Binder mutations against a helix-turn-helix protein, residue by residue

The most distinctive residue at this binding site is a tryptophan on a target helix, a broad aromatic surface in a patch otherwise made of small residues, lysines, an arginine and a few polar or acidic side chains. The target is a helix-turn-helix protein from Nocardioidaceae, a member of a fold family best known for binding DNA. The binder is a nanobody, a single antibody domain that makes contact mostly through three loops, CDR1, CDR2 and CDR3. Every structure and every change in binding described here is a model's prediction; none has been measured.

Target sequence: MTLRDRITSVPDGARDLAAARLRCEALKLLHQALEESGMSKTELAAKLGVRKSAVTQVFRGDGNVRVNTLADYLWALGRDADLSLAQRADIPEPLDRS
Starting binder sequence: QVQLVESGGGLVQAGGSLRLSCAASGFTVSTKNMYWYRQAPGKEREWVAAIYAEDDDTEYADSVKGRFTISRDNAKNTVYLQMNSLKPEDTAVYYCYVFIGGAYWGQGTQVTVSA

Predicted structure:
């Protein structure tokens, strides 16, 4: 039994893993787009109409942003993102579910 | 319907001053963060100054700190950029900018600083 199996066998464990993975991917896209754009966070904040501190918080946060926030950031950085569905592995049912 | 119109540009000698105005319509300037940008010939458009709606705090690019002042007159729905101690490198088209669910730019006003 793997560590992942143990995490996903507790209540909400599999859902929490899926959410964390998606937030991590959103952050990776944001960091990649910022690096490729050559923009400073100050320049990005001005283009988005927010303070630099708001931008810094997004980049240092956990990726839990609204979809439109992600869209605005990527637009300001000159990029788009595509979303696609991934096949999810089966999760063992808890033993006492019967 | 959101519209920004800049004015006040012109030719000035180095060390001189100009005040730019940005008249806004279709929204209330006091409710939005407002910005000035500039674009010199052959260069990318760059941020210059910000004034924030929440507290009227201001922020400036390093190249203009101490020389430029952004302000607004809410009764006239207008944003200003006071530019002092002008240098030839300040020569650019100056743009007013707001983000309201999308980017809105004015048409710009030319500032030329001669040596």
């Amino acid at each position: 039994m793997t560590l992942r199996d143990r995490i996903t066998s507790v209540p909400d464990g599999a859902r929490d893993l899926a959410a964390a993975r998606l937030r991590c991917e959103a952050l990776k896209l944001l960091h990649q787009a910022l690096e490729e754009s050559g923009m400073s966070k100050t320049e990005l904040a001005a283009k988005l109409g927010v303070r630099k501190s708001a931008v810094t918080q997004v980049f240092r946060g956990d990726g839990n942003v609204r979809v439109n926030t992600l869209a605005d950031y990527l637009w300001a950085l000159g990029r788009d993102a595509d979303l696609s569905l991934a096949q999810r592995a089966d999760i063992p049912e808890p033993l006492d579910r019967s | 319907q959101v519209q920004l119109v800049e004015s006040g540009g012109g030719l000035v000698q180095a060390g001189g001053s100009l005040r730019l105005s940005c008249a806004a319509s279709g929204f209330t300037v006091s409710t939005k963060n407002m910005y000035w940008y500039r674009q010199a010939p052959g260069k990318e458009r760059e941020w210059v100054a910000a004034i924030y709606a929440e507290d009227d705090d201001t922020e400036y690019a390093d190249s203009v700190k101490g020389r430029f002042t952004i302000s607004r007159d809410n009764a006239k729905n207008t944003v200003y950029l006071q530019m002092n101690s002008l240098k030839p490198e300040d020569t650019a088209v100056y743009y007013c900018y707001v983000f309201i669910g999308g980017a809105y730019w004015g048409q710009g006003t030319q500032v030329t600083v001669s040596a």

Residues are numbered sequentially along each chain. In the starting model, CDR3 covers one side of the site: the binder's Tyr97 meets the target's Lys47, Phe99 sits against Leu48, Asp72 and Trp75, and Ala103 also touches Trp75. CDR1 places Asn33 and Tyr35 near the target's Gly49 loop. In CDR2, Tyr52, Asp55 and Asp57 all engage the target's Arg51. Each candidate below is compared with the parent, meaning the best design so far.

The first candidate carries Y97D, in CDR3. Against the target, it is predicted to perform far worse than the parent, so the starting design remains the parent. Tyr97 packs on the target's Lys47 and its side chain hydrogen-bonds to that residue's backbone. The model cannot place Asp97 with confidence. An acid might be expected to suit a lysine, but the likely cost is the tyrosine's aromatic bulk.

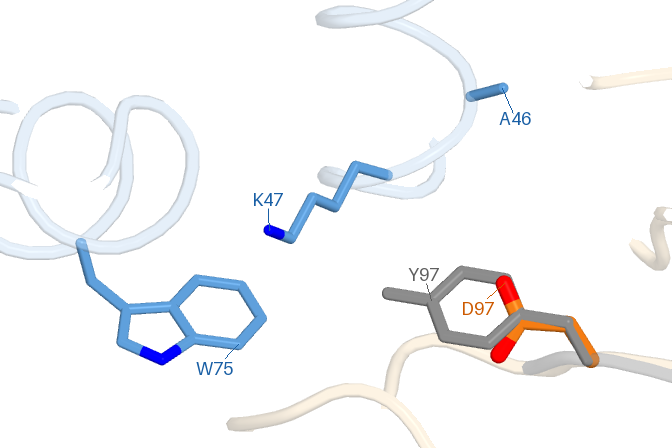
Y97D near the target's Ala46, Lys47 and Trp75, laid onto the parent's pose, with the old side chain gray, the new one orange and the target's residues blue. The close-ups each come from a single predicted structure, whose polar contacts are dashed; the discussion ignores those that don't recur across predictions.

The next candidate is Y52M, in CDR2. Under this mutation, predicted affinity for the target goes down by a large margin, and the parent is unchanged. Tyr52 packs on the target's Arg51, while the model offers no reliable placement for Met52. Methionine is nonpolar but has no ring, which may be what the site misses.

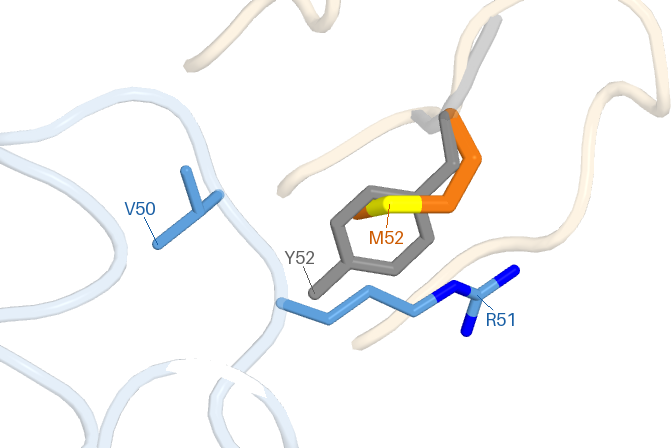
Y52M near the target's Val50 and Arg51, laid onto the parent's pose.

Now two mutations arrive together, Y35P + E54Y, in CDR1 and CDR2. With both, the binder likely ranks above the parent, and the pair is carried forward. Tyr35 touches Ala46 and Gly49 and hydrogen-bonds to the backbone of Val50; Pro35 keeps only the Ala46 contact. Glu54 has no steady partner, and Tyr54 just grazes Arg51. Nearby, the binder's Asn33 gives up its hydrogen bond to the backbone of Gly49 but gains others to the backbones of Ala45 and Val50, along with packing on Ala46. Trp47, in the framework, loses its contacts with Thr42 and Ala46. The improvement may come from this rearrangement around Asn33, but the two mutations cannot be separated.

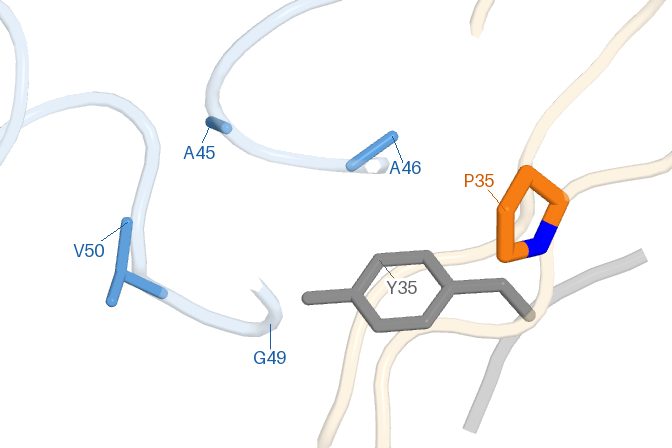
Y35P near the target's Ala45, Ala46, Gly49 and Val50.

The following candidate, N33E, alters that same CDR1 asparagine. It is predicted to perform far worse than the parent, which stays as it was. Asn33 hydrogen-bonds to the backbones of Ala45 and Val50 and packs on Ala46 and Gly49. With Glu33, the model loses confidence in the pose. Glutamate is longer and charged where asparagine is compact and neutral, a plausible reason for the drop.

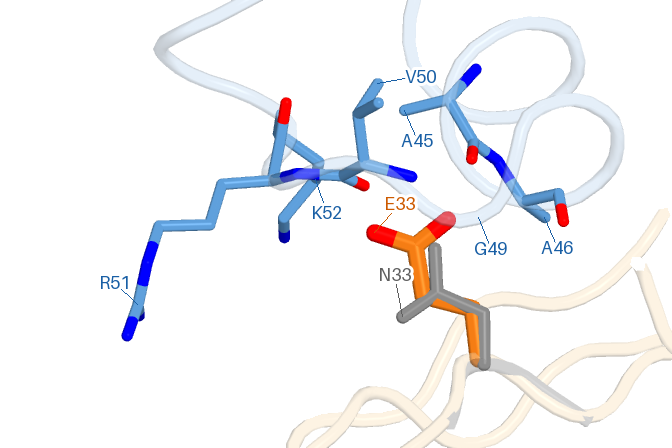
N33E near the target's Ala45, Ala46, Gly49, Val50, Arg51 and Lys52, laid onto the parent's pose.

Attention returns to CDR2 with Y52L. Predicted affinity for the target goes down, and the mutation is not kept. In the current parent, Tyr52 has a richer role than it had at the start: it packs on Ala45, Ala46 and Lys52 and hydrogen-bonds to the backbone of Thr42. Leu52 retains only Ala46. The binder's Asp57 and Glu59 also lose their salt bridges with Lys52, although Glu59 picks up a hydrogen bond to Thr42. Leucine is greasy enough for the alanines but lacks the ring, and probably covers less of the surface.

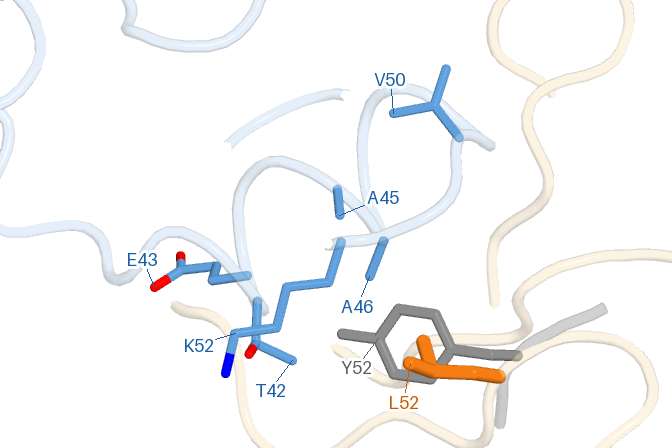
Y52L near the target's Thr42, Glu43, Ala45, Ala46, Val50 and Lys52.

In CDR3, the next candidate is A103P. It likely ranks above the parent as a binder, and Pro103 is carried forward. Both Ala103 and Pro103 pack on the target's Trp75, so the listed contacts do not explain the gain. One possibility is that proline, larger and still nonpolar, offers the tryptophan a little more surface.

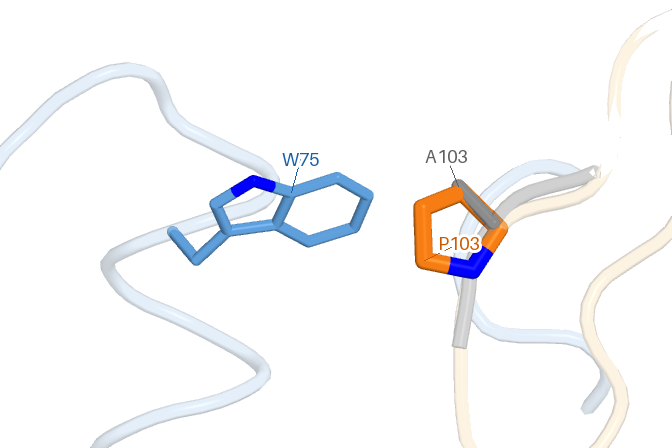
A103P near the target's Trp75.

E59R reverses a charge at the edge of CDR2. Against the target, this candidate is predicted to perform on par with the parent, and Glu59 stays. Glu59 packs on Thr42 and forms a salt bridge with Lys52. Arg59 touches both residues but sets a positive charge close to the lysine's own. Tyr52 meanwhile trades contact with Ala45 for contact with Thr42. The retained packing may offset the lost salt bridge, which suggests that this charge pair matters little to the prediction.

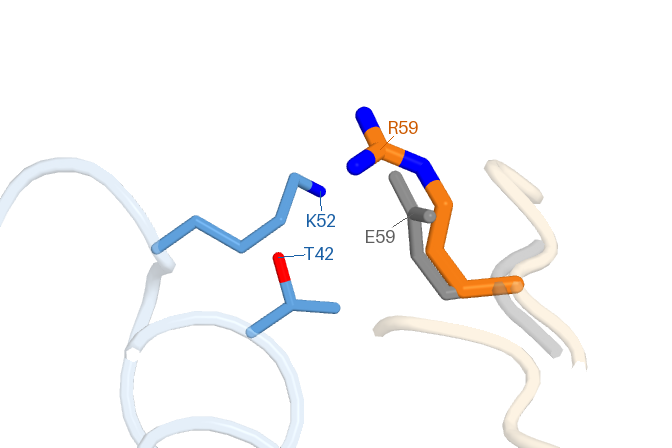
E59R near the target's Thr42 and Lys52.

Another acid is tried in CDR3 with Y97E. Predicted affinity for the target falls steeply, and the parent is kept. Tyr97 still packs on Lys47 and hydrogen-bonds to its backbone, and Glu97 has no confidently modelled position. Glutamate is longer than the aspartate tried earlier at this position, so extra reach does not appear to make up for the missing ring.

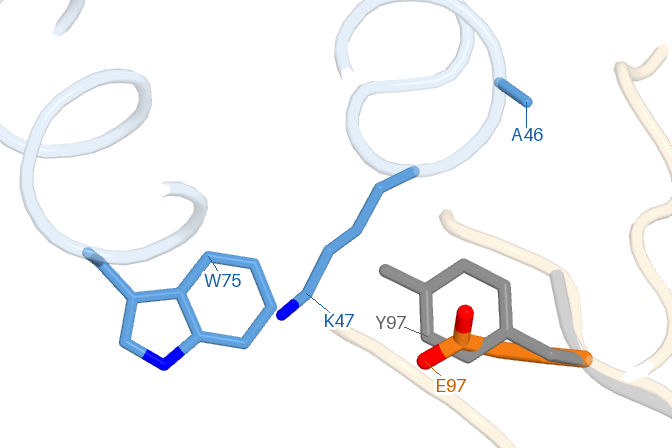
Y97E near the target's Ala46, Lys47 and Trp75, laid onto the parent's pose.

Y52F removes just one hydroxyl group from the CDR2 tyrosine. The resulting binder likely ranks above the parent, and Phe52 is carried forward. Tyr52's hydrogen bond to the backbone of Thr42 disappears, but Phe52 packs on Thr42 while keeping Ala45, Ala46 and Lys52. The ring seems to be the valuable part here, and the hydroxyl dispensable.

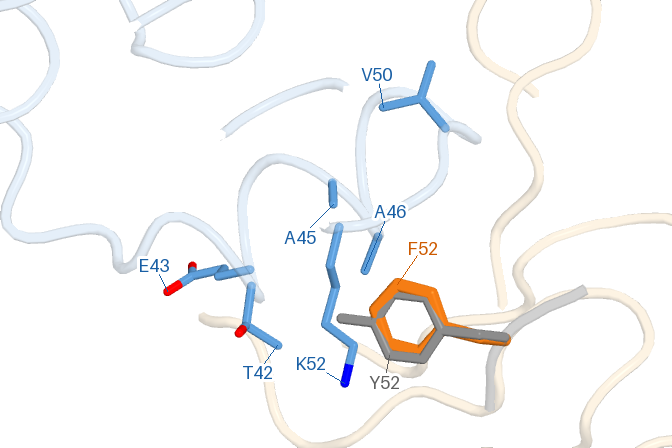
Y52F near the target's Thr42, Glu43, Ala45, Ala46, Val50 and Lys52.

The next candidate combines P35Y + P103E, restoring the original CDR1 tyrosine and placing an acid in CDR3. It is predicted to perform far worse than the parent, and both prolines stay. Pro35 packs on Ala46 and Pro103 on Trp75; neither replacement is placed with confidence. A charged side chain is a poor match for the face of a tryptophan, which may contribute, but the pair does not show which mutation does the damage.

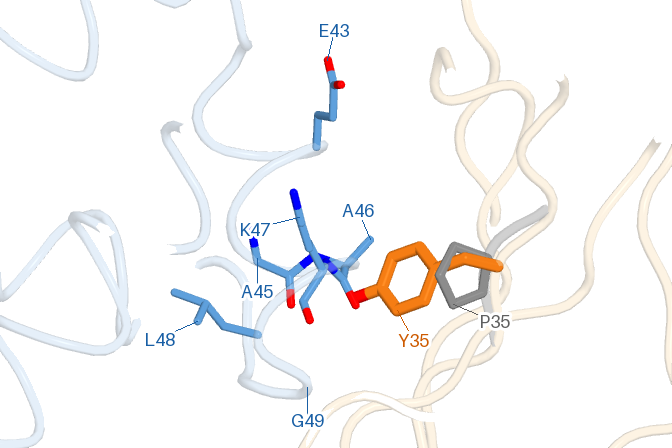
P35Y near the target's Glu43, Ala45, Ala46, Lys47, Leu48 and Gly49, laid onto the parent's pose.

D55E lengthens an acidic side chain in CDR2 by one carbon. Predicted affinity for the target holds steady, and Asp55 is retained. Asp55 bridged to Arg51 in the starting model but has no steady partner in the current parent. Glu55 restores a salt bridge with that arginine, yet no benefit is predicted. A charge pair at the rim, probably exposed to water, may add little.

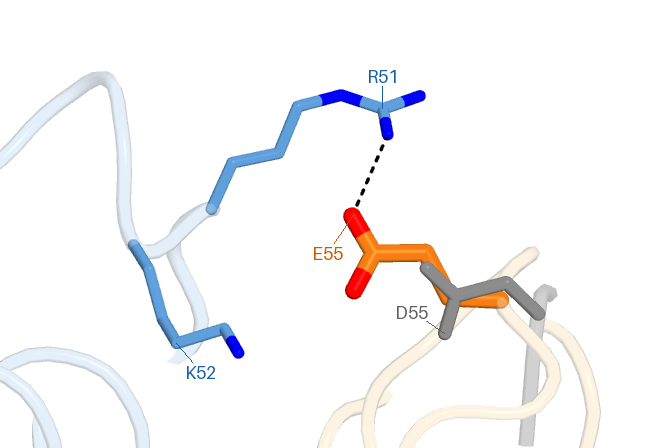
D55E near the target's Arg51 and Lys52.

Two mutations come together again in Y54F + F99Q. This binder likely ranks far below the parent, and neither mutation is kept. In CDR2, Phe54 makes the same glancing contact with Arg51 as Tyr54. In CDR3, Phe99 packs on Leu48 and Trp75, whereas Gln99 holds on to Leu48 alone. Swapping an aromatic ring for a polar amide beside a tryptophan could well be costly, although the pair was not tested apart.

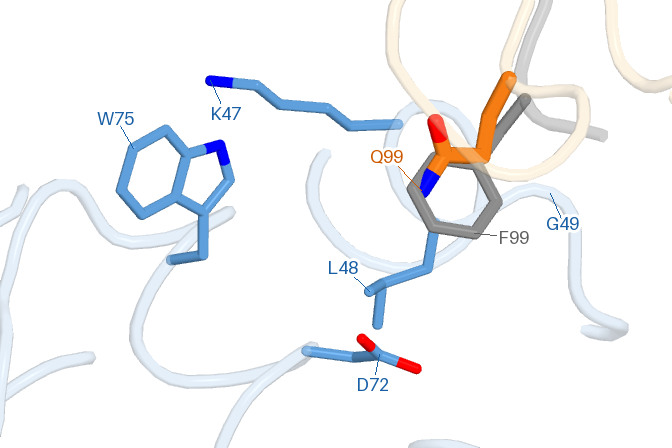
F99Q near the target's Lys47, Leu48, Gly49, Asp72 and Trp75.

F52W + Y97L changes two aromatic residues at once, one in CDR2 and one in CDR3. The candidate is predicted to perform far worse than the parent, which is left unchanged. Phe52 covers Thr42, Ala45, Ala46 and Lys52, while Tyr97 engages Lys47; the model is unsure where either replacement sits. Tryptophan may be too large for the space phenylalanine fills, and leucine lacks tyrosine's ring and hydroxyl, but the blame cannot be divided.

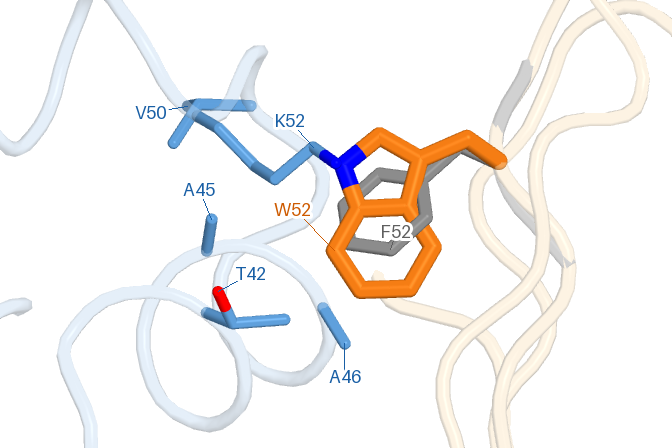
F52W near the target's Thr42, Ala45, Ala46, Val50 and Lys52, laid onto the parent's pose.

A50F puts a large ring at a small CDR2 position. Under this mutation, predicted affinity for the target drops sharply, and Ala50 remains. Ala50 makes only marginal contact with the target's Ala46, and Phe50 yields no trustworthy pose. The simplest inference is crowding: there is probably little spare room here.

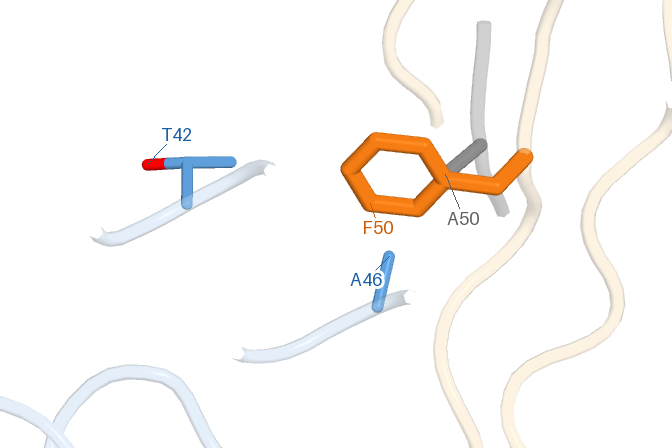
A50F near the target's Thr42 and Ala46.

Y54M revisits the edge of CDR2. With it, the binder likely ranks alongside the parent, and Tyr54 is kept. Tyrosine and methionine both make slight contact with Arg51. A side chain that leans so little on the target can probably vary without much effect.

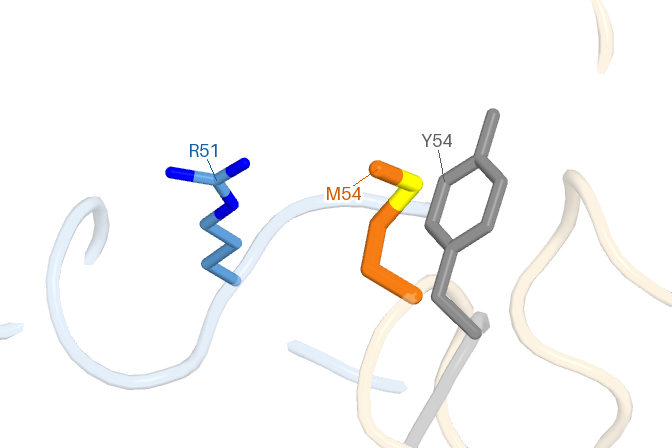
Y54M near the target's Arg51.

N33F places an aromatic ring at the CDR1 asparagine. Against the target, it is predicted to perform far worse than the parent, so Asn33 stays. Asn33's hydrogen bonds to the backbones of Ala45 and Val50 need a polar side chain, which phenylalanine is not, and the model finds no dependable pose for Phe33. Like glutamate here, it is also bulkier than asparagine.

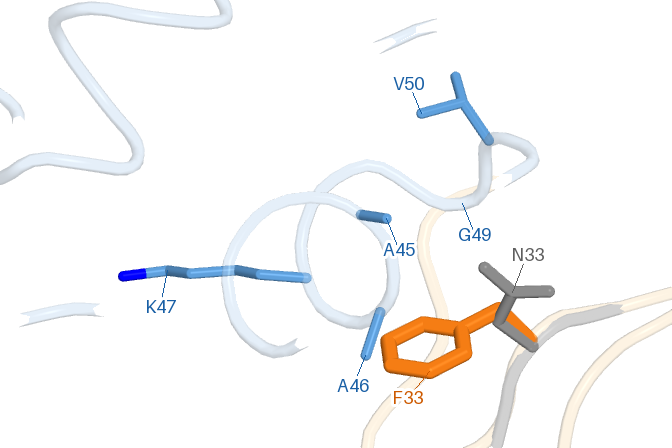
N33F near the target's Ala45, Ala46, Lys47, Gly49 and Val50, laid onto the parent's pose.

The best design overall therefore carries Y35P, Y52F, E54Y and A103P. It is predicted to bind far better than the starting design, and its interface is modelled with confidence.

Final binder sequence: QVQLVESGGGLVQAGGSLRLSCAASGFTVSTKNMPWYRQAPGKEREWVAAIFAYDDDTEYADSVKGRFTISRDNAKNTVYLQMNSLKPEDTAVYYCYVFIGGPYWGQGTQVTVSA

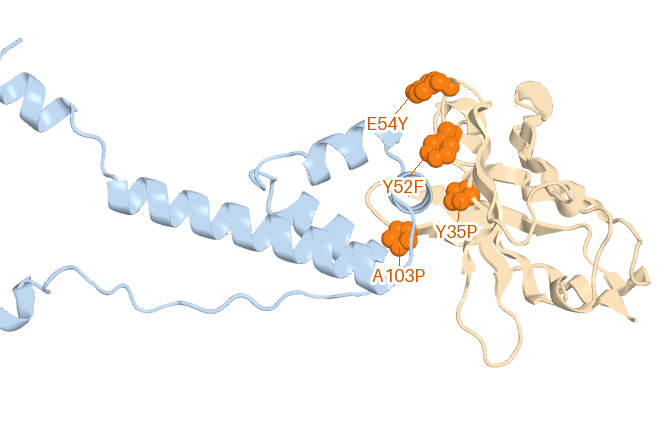
The whole final complex, with the target pale blue, the binder pale orange and the side chains that differ from the start shown as orange spheres.

What do the predictions favor against this target? At position 33, they favor asparagine, compact and polar, reaching the backbones of Ala45 and Val50; both glutamate and phenylalanine fare far worse. At 52, they favor a phenylalanine-sized ring over Thr42, Ala45, Ala46 and Lys52. Leucine and methionine fall short, and tryptophan looks doubtful, though it was tried only alongside another mutation. At 97, tyrosine suits Lys47, and neither acid replaces it.

Around Trp75, nonpolar side chains look best: proline at 103 and, more tentatively, phenylalanine at 99. A charge at 103 or a polar amide at 99 is best avoided, with the caution that each was tested only in a pair. Proline at 35 belongs to a favorable pair, so its own share is unknown. Position 50 should stay small.

The rim of CDR2 is more forgiving. Position 54 accepts tyrosine or methionine, 55 accepts either acid, and 59 accepts even a reversed charge. Asp57 forms a salt bridge with Lys52 in the final model, but it was never varied, so its importance remains open. Overall, the predictions favor well-fitted rings and a compact polar contact at the center over additional charge pairs at the edge.